# Side-chain changes in a minibinder against a BetI-type repressor domain

A tryptophan, flanked on its helix by a leucine and a tyrosine, marked the centre of the binding site on the target, a BetI-type transcriptional repressor C-terminal domain-containing protein from Nonomuraea. Several glutamates bordered this hydrophobic patch.

Target sequence: MRPPRRHHGGPGSSAAERLARLIRLSIPESGVEREEFVLWFEYFRVAIHGQIADADSAMADRFRQYFFDVIEQGVASGEFHPEDSPADIVEQLLGLLDGLGIAAVMGRRWMSCEHMHELVRDFAQNSLRVALPAARRV

Starting 66-residue minibinder: MDIRAQFYEAMRRLGKALKEGDIKEAVRVYKSVDPTIQPILKVTLKAYFKRQGKDDDFKEFDRRIQ

Folding the sequences together gives this model.
Amino acid sequence: MRPPRRHHGGPGSSAAERLARLIRLSIPESGVEREEFVLWFEYFRVAIHGQIADADSAMADRFRQYFFDVIEQGVASGEFHPEDSPADIVEQLLGLLDGLGIAAVMGRRWMSCEHMHELVRDFAQNSLRVALPAARRV
Amino acid sequence: MDIRAQFYEAMRRLGKALKEGDIKEAVRVYKSVDPTIQPILKVTLKAYFKRQGKDDDFKEFDRRIQ
């Protein structure tokens, strides 16, 4: 259940502001411990072998719903002006987050977490024809 | 809270706890996340501890989360 976008000091909790925060929170952090890298490999292995399929699918569905709700709200409010359907844009966003996220978590030299954040924000801004405000990691 | 953000944060905190051998912190992380994430963490930690030859650490973790 998603509560309100309520007023506070700035322009408030616009759909653009909510999306920017959601994107920021969906980016892994840099500076991970070796043990975290190993833990990620174990996660990928148990997921591929189907040992957590129901839970993994449930997590993915809820993640998708968060993005879909924000994008639909921005379309309804007139903030976002997509040419493609919101559902397709969400799928593209999730695909980008998943693919770049794996690269970033694995420590690929060509994909830093900050670069990932930039690419995902750029995609969202282009797809929704909106300028997203800055969003801090914390 | 974004469920992916919770999962990333949990993995980061678990990585630090595992580096320090801090099973109590691992339990706190497990109990702090959405119930959807909990089975993922448990199965993943079981695999981690088994591969590291630390089955007793997983048994301690499992006992504390009951």

All structures were predictions, and every effect on binding was computed from them rather than measured. Each variant changed the binder and was compared with the running best from which it was made.

## 1. p.Phe7Thr/p.Arg51Val

Binder Phe7, in helix 1, nestled among target Trp40, Tyr43 and Met59, while Arg51, in helix 3, formed a salt bridge with target Glu42 near Arg45. The variant ranked far worse. It could not be placed reliably on the target. Losing the aromatic ring, the charge pair or both may have been responsible.

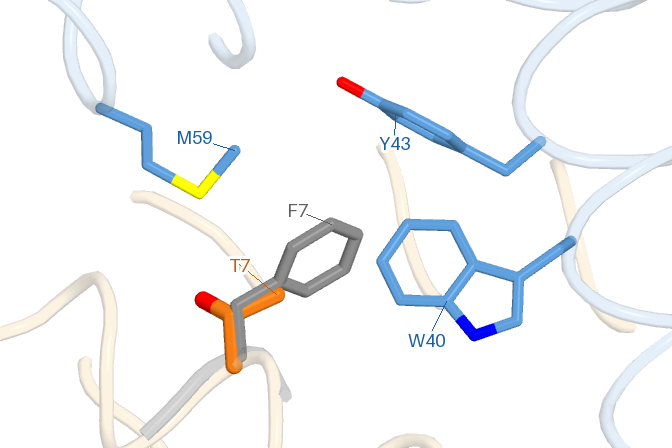
Binder p.Phe7Thr overlaid on the earlier pose, with the old side chain gray, the new one orange and target Trp40, Tyr43 and Met59 blue. Each close-up shows one of several predicted models, with close polar atoms joined by dashes; a bond that most other predictions lack is treated as absent in the text.

## 2. p.Val43Ile/p.Ala47Arg

In binder helix 3, Val43 touched target Val46 and Ile52, and Ala47 touched target Glu42. Enlarging both was predicted to impair binding. Both new side chains reached target Gln51, Arg47 through a hydrogen bond. However, the arginine also approached target Arg45, and repulsion may have outweighed the gains.

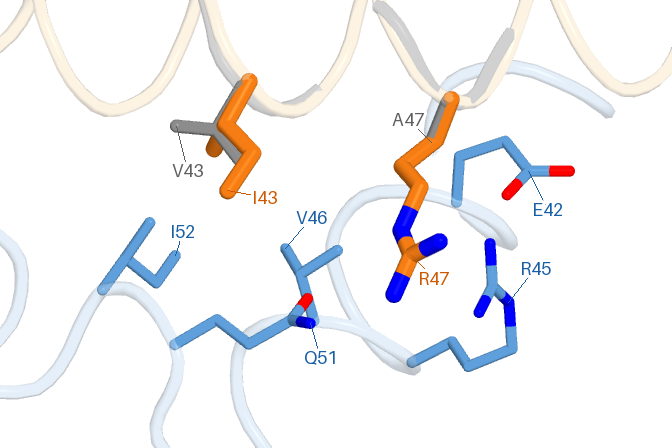
Binder p.Val43Ile/p.Ala47Arg beside target Glu42, Arg45, Val46, Gln51 and Ile52.

## 3. p.Arg4Tyr/p.Arg51Phe

Binder Arg4, in helix 1, lay against target Ser26 and Phe63 and paired with Asp98; binder Arg51 paired with target Glu42. The modelled interaction got weaker. Tyr4 hydrogen-bonded to Asp98, and Phe51 only grazed Glu42. Neutral rings were probably poor substitutes for salt bridges, though neither change was isolated.

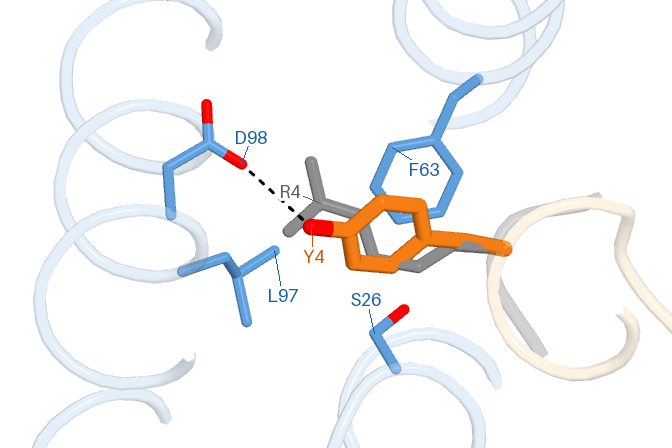
Binder p.Arg4Tyr with target Ser26, Phe63, Leu97 and Asp98.

## 4. p.Ile37Val/p.Tyr48Gln

Within binder helix 3, Ile37 merely brushed target Met59, whereas Tyr48 rested on target Val38 and Leu39. The pair of changes was predicted to destabilize the complex severely. No dependable binding mode emerged. Replacing a ring on hydrophobic residues with a polar amide seemed the likelier cause, without being separately tested.

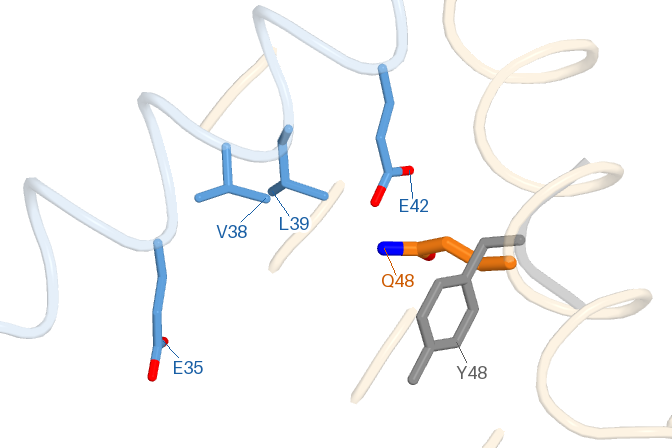
Binder p.Tyr48Gln with target Glu35, Val38, Leu39 and Glu42.

## 5. p.Asp2Asn/p.Lys19Ala

Asp2, in the binder's N-terminal loop, touched target Leu22 and Tyr66. Lys19, in helix 1, contacted target Glu35 and formed a salt bridge with Glu33. Predicted affinity was higher, and this variant became the running best. Asn2 kept Tyr66 and Ala19 kept Glu35, but the salt bridge disappeared. The contacts did not explain the gain, which could have come from either change.

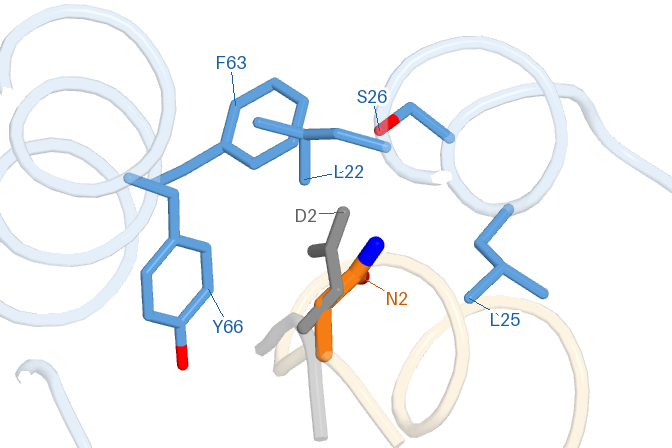
Binder p.Asp2Asn among target Leu22, Leu25, Ser26, Phe63 and Tyr66.

## 6. p.Thr36Val/p.Ile40Met

Binder loop residue Thr36 touched target Ala58 and Met59 and hydrogen-bonded to Arg62. Ile40, in helix 3, sat among target Tyr43, Ile52, Ala55 and Met59. The modelled interaction got much weaker. Val36 retained only Ala58, while Met40 left Ala55 and Met59 for target Asp56. Unbranched methionine probably fitted this hydrophobic hollow poorly, although the loop change could have contributed.

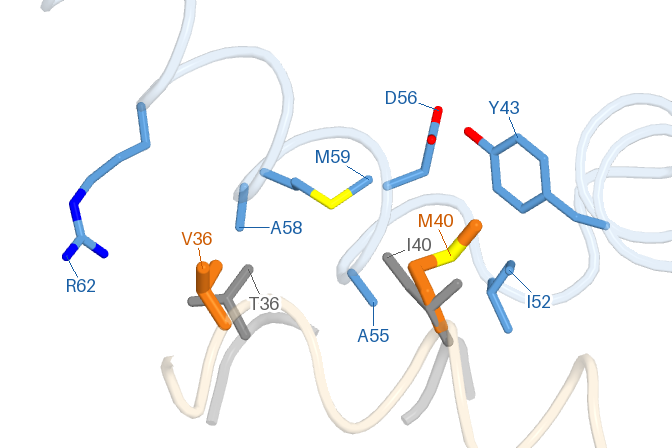
Binder p.Thr36Val/p.Ile40Met with target Tyr43, Ile52, Ala55, Asp56, Ala58, Met59 and Arg62.

## 7. p.Arg12Tyr/p.Gln52Asn

Binder Arg12, in helix 1, paired with target Glu29 and leaned on Glu36; Gln52, in helix 3, scarcely reached target Val38. Predicted affinity was far lower. The binder's placement became uncertain, so new contacts could not be read. Removing a positive charge from an acidic neighbourhood was a plausible, unisolated cause.

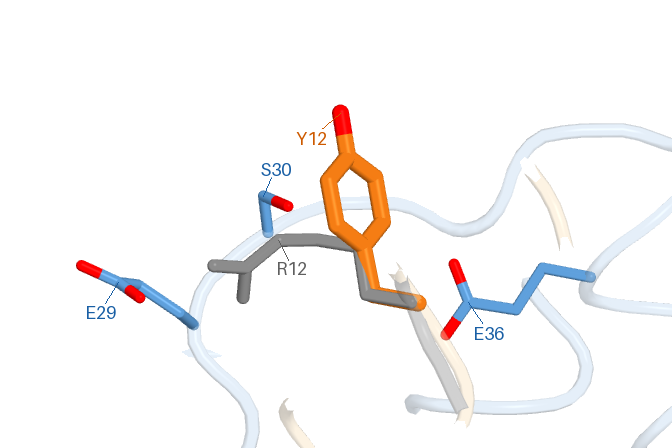
Binder p.Arg12Tyr overlaid on the earlier pose, near target Glu29, Ser30 and Glu36.

## 8. p.Thr36Val

Binder Thr36, which contacted target Ala58, Met59 and Arg62, was now changed alone. The variant ranked about the same and was not kept. Similarly shaped valine preserved the packing on Ala58 and Met59 without the Arg62 hydrogen bond. That bond therefore seemed dispensable, implicating Met40, alone or in combination, in variant 6.

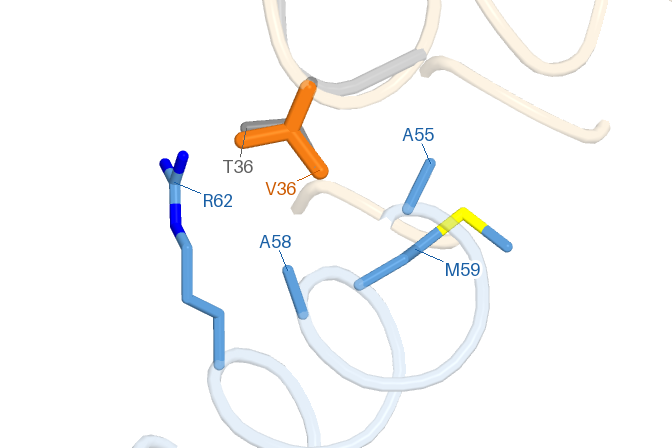
Binder p.Thr36Val beside target Ala55, Ala58, Met59 and Arg62.

## 9. p.Ala5Val

The methyl group of binder Ala5, in helix 1, rested on target Leu25. Valine was predicted to destabilize the complex. It touched the same leucine and gained no partner, so the contacts offered no explanation; its lower helix propensity might have mattered.

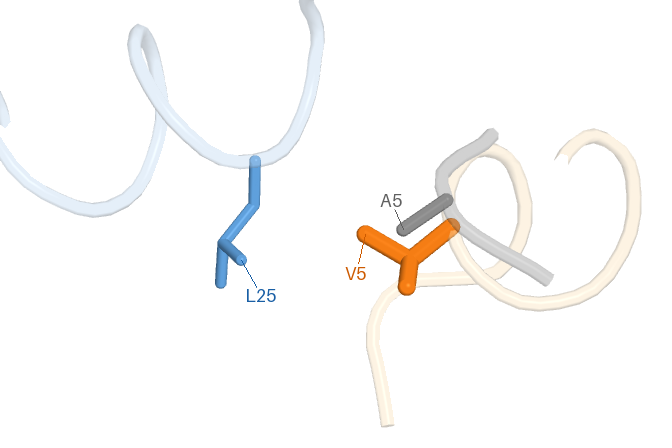
Binder p.Ala5Val facing target Leu25.

## 10. p.Ala5Gly

This change removed the binder methyl group that met target Leu25. The design ranked worse. Gly5 hardly reached the leucine, although binder Asn2 gained a hydrogen bond to target Ser26. Together with the valine result, this suggested a preference for a small, helix-favoring side chain.

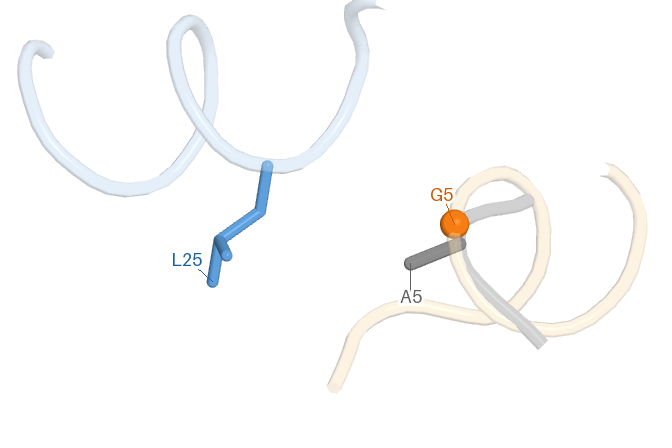
Binder p.Ala5Gly facing target Leu25.

## 11. p.Phe7Leu

Leucine replaced the binder ring lying among target Trp40, Tyr43 and Met59. This was predicted to impair binding greatly. Leu7 kept the aromatic partners but lost Met59, the binder shifted, and its Ile3 parted from target Met59 and Arg62. Hydrophobicity alone appeared insufficient: the ring's size and flatness probably set the binder's position, consistent with variant 1.

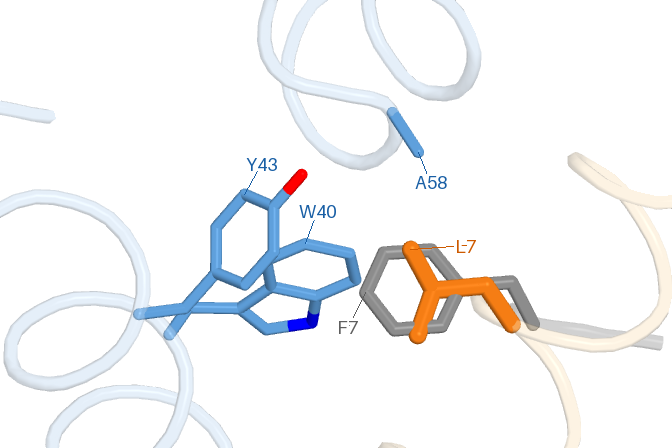
Binder p.Phe7Leu with target Trp40, Tyr43 and Ala58, the old binder overlaid on the new pose.

## 12. p.Gly15Met

Gly15, in binder helix 1, made only glancing contact with target Glu35, Glu36 and Leu39. With methionine there, predicted affinity was lower. Met15 packed against those residues, but binder Tyr8 lost target Ile27 and Pro28, and binder Arg12 lost its salt bridge to target Glu29. Filling the gap apparently disturbed neighbouring interactions.

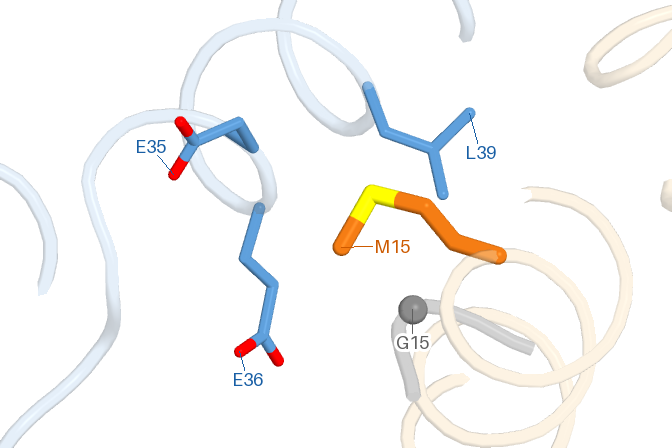
Binder p.Gly15Met with target Glu35, Glu36 and Leu39, the old binder overlaid on the new pose.

## 13. p.Asn2His/p.Ala19Gln

Binder Asn2 touched target Tyr66, and binder Ala19 touched target Glu35. The larger replacements ranked worse. His2 added target Leu22 and Leu25, and Gln19 hydrogen-bonded to target Glu33. These extra contacts left the decline unexplained.

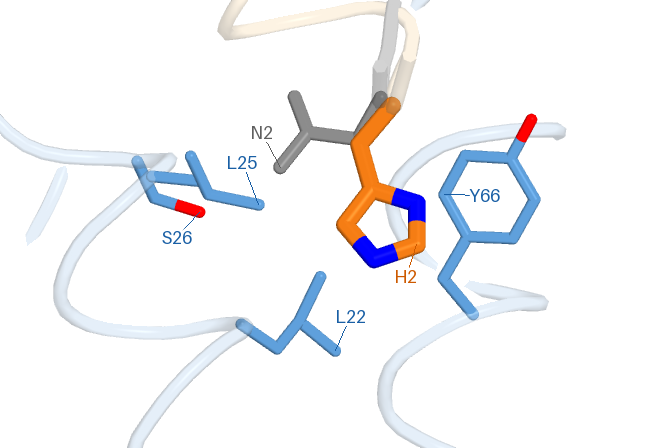
Binder p.Asn2His among target Leu22, Leu25, Ser26 and Tyr66.

## 14. p.Gly15Thr/p.Thr44Arg

Binder Gly15 skimmed target Glu35, Glu36 and Leu39, while Thr44, in helix 3, fitted against target Leu39, Glu42 and Tyr43. Strong destabilization of the complex was predicted. The variant had no trustworthy docked arrangement. Either enlargement could have crowded the target helix around Leu39.

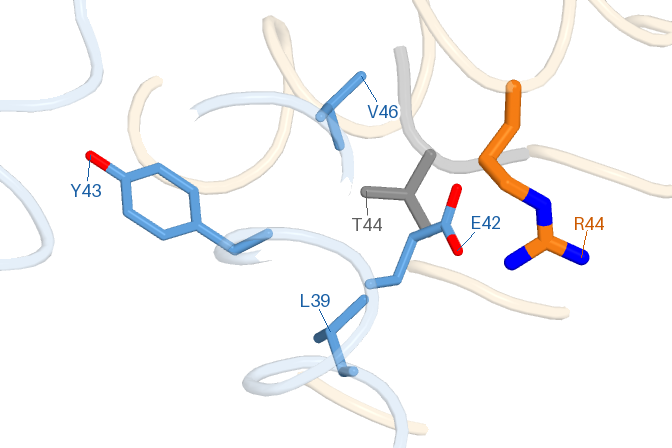
Binder p.Thr44Arg with target Leu39, Glu42, Tyr43 and Val46.

## 15. p.Ala19Leu/p.Ile40Leu

Binder Ala19 bordered target Glu35, and binder Ile40 occupied the hollow formed by target Tyr43, Ile52, Ala55 and Met59. With leucine at both positions, the modelled interaction got weaker. Leu19 still met Glu35, whereas Leu40 exchanged Tyr43 for target Asp56. As with methionine, this suggested that isoleucine's shape mattered, though Leu19 might have shared the cost.

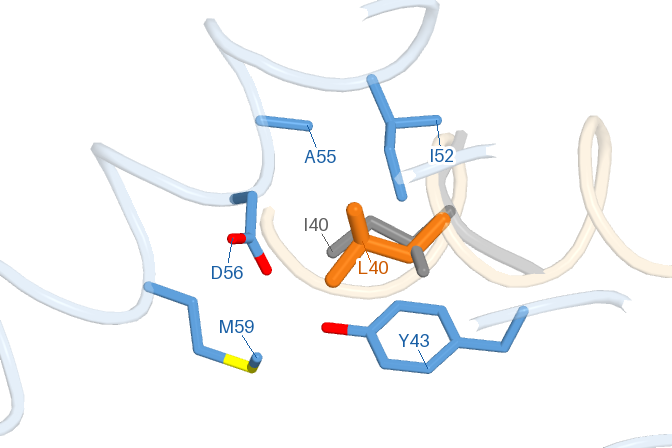
Binder p.Ile40Leu among target Tyr43, Ile52, Ala55, Asp56 and Met59.

## 16. p.Leu45Phe

Leu45, in binder helix 3, lay just within reach of target Leu39. Predicted affinity was essentially unchanged, and the running best stood. Phe45 made fuller contact with Leu39, but this perhaps added little because other binder residues already covered it.

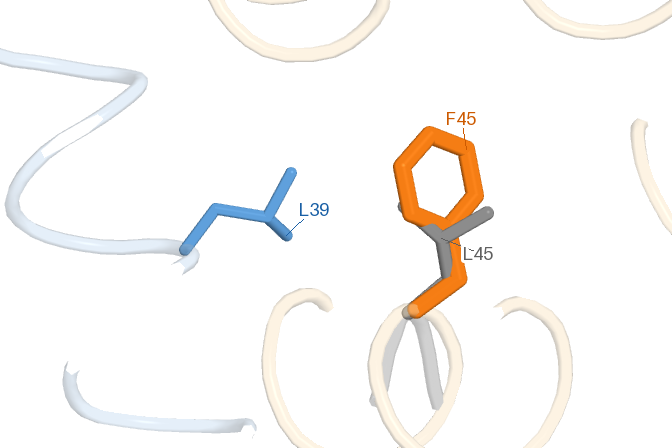
Binder p.Leu45Phe next to target Leu39.

## 17. p.Arg12Lys

Binder Arg12 formed a salt bridge with target Glu29 and lay against Glu36. Lysine was predicted to improve binding and was kept. Lys12 paired with Glu36 instead and hydrogen-bonded to the backbone of target Gly31. Its compact ammonium group may have suited this loop–helix junction better, while preserving the charge removed in variant 7.

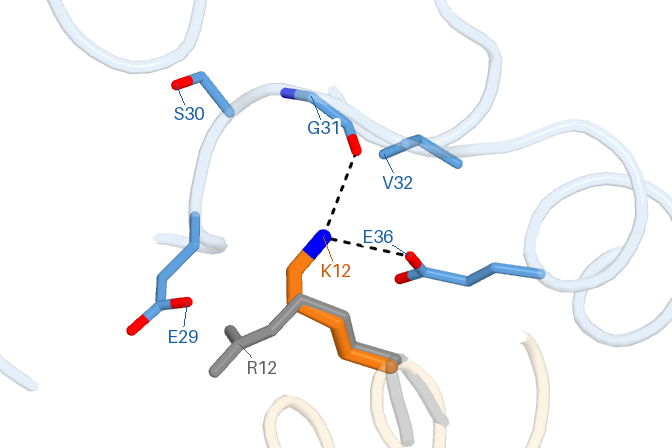
Binder p.Arg12Lys with target Glu29, Ser30, Gly31, Val32 and Glu36.

## The final design and the target's preferences

The best design overall carried p.Asp2Asn/p.Arg12Lys/p.Lys19Ala, ranked better than the start and had a confidently predicted interface.

Final sequence: MNIRAQFYEAMKRLGKALAEGDIKEAVRVYKSVDPTIQPILKVTLKAYFKRQGKDDDFKEFDRRIQ

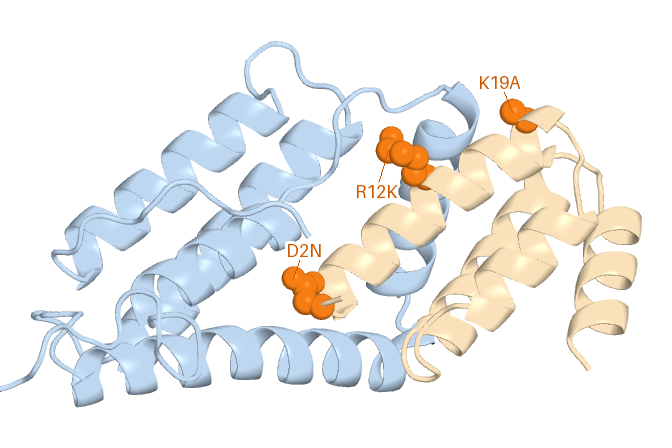
The final complex, with the target pale blue, the binder pale orange and side chains differing from the start as orange spheres.

The predictions favored a closely fitted hydrophobic core, most clearly binder Phe7 against target Trp40, Tyr43 and Met59. Paired changes also supported keeping binder Ile40, Thr44 and Tyr48. Binder Ile3, Tyr8 and Met11 extended this core but were never varied.

Around it, the predictions favored positive charges facing target acids: binder Lys12 at Glu36 and, less certainly, Arg4 at Asp98 and Arg51 at Glu42. Small residues were preferred at binder Ala5 and Gly15, as was the combination of Asn2 and Ala19, while positions 36 and 45 tolerated valine and phenylalanine, respectively. The models argued against removing the ring at position 7, reshaping Ile40, crowding position 15 or placing another positive charge beside target Arg45.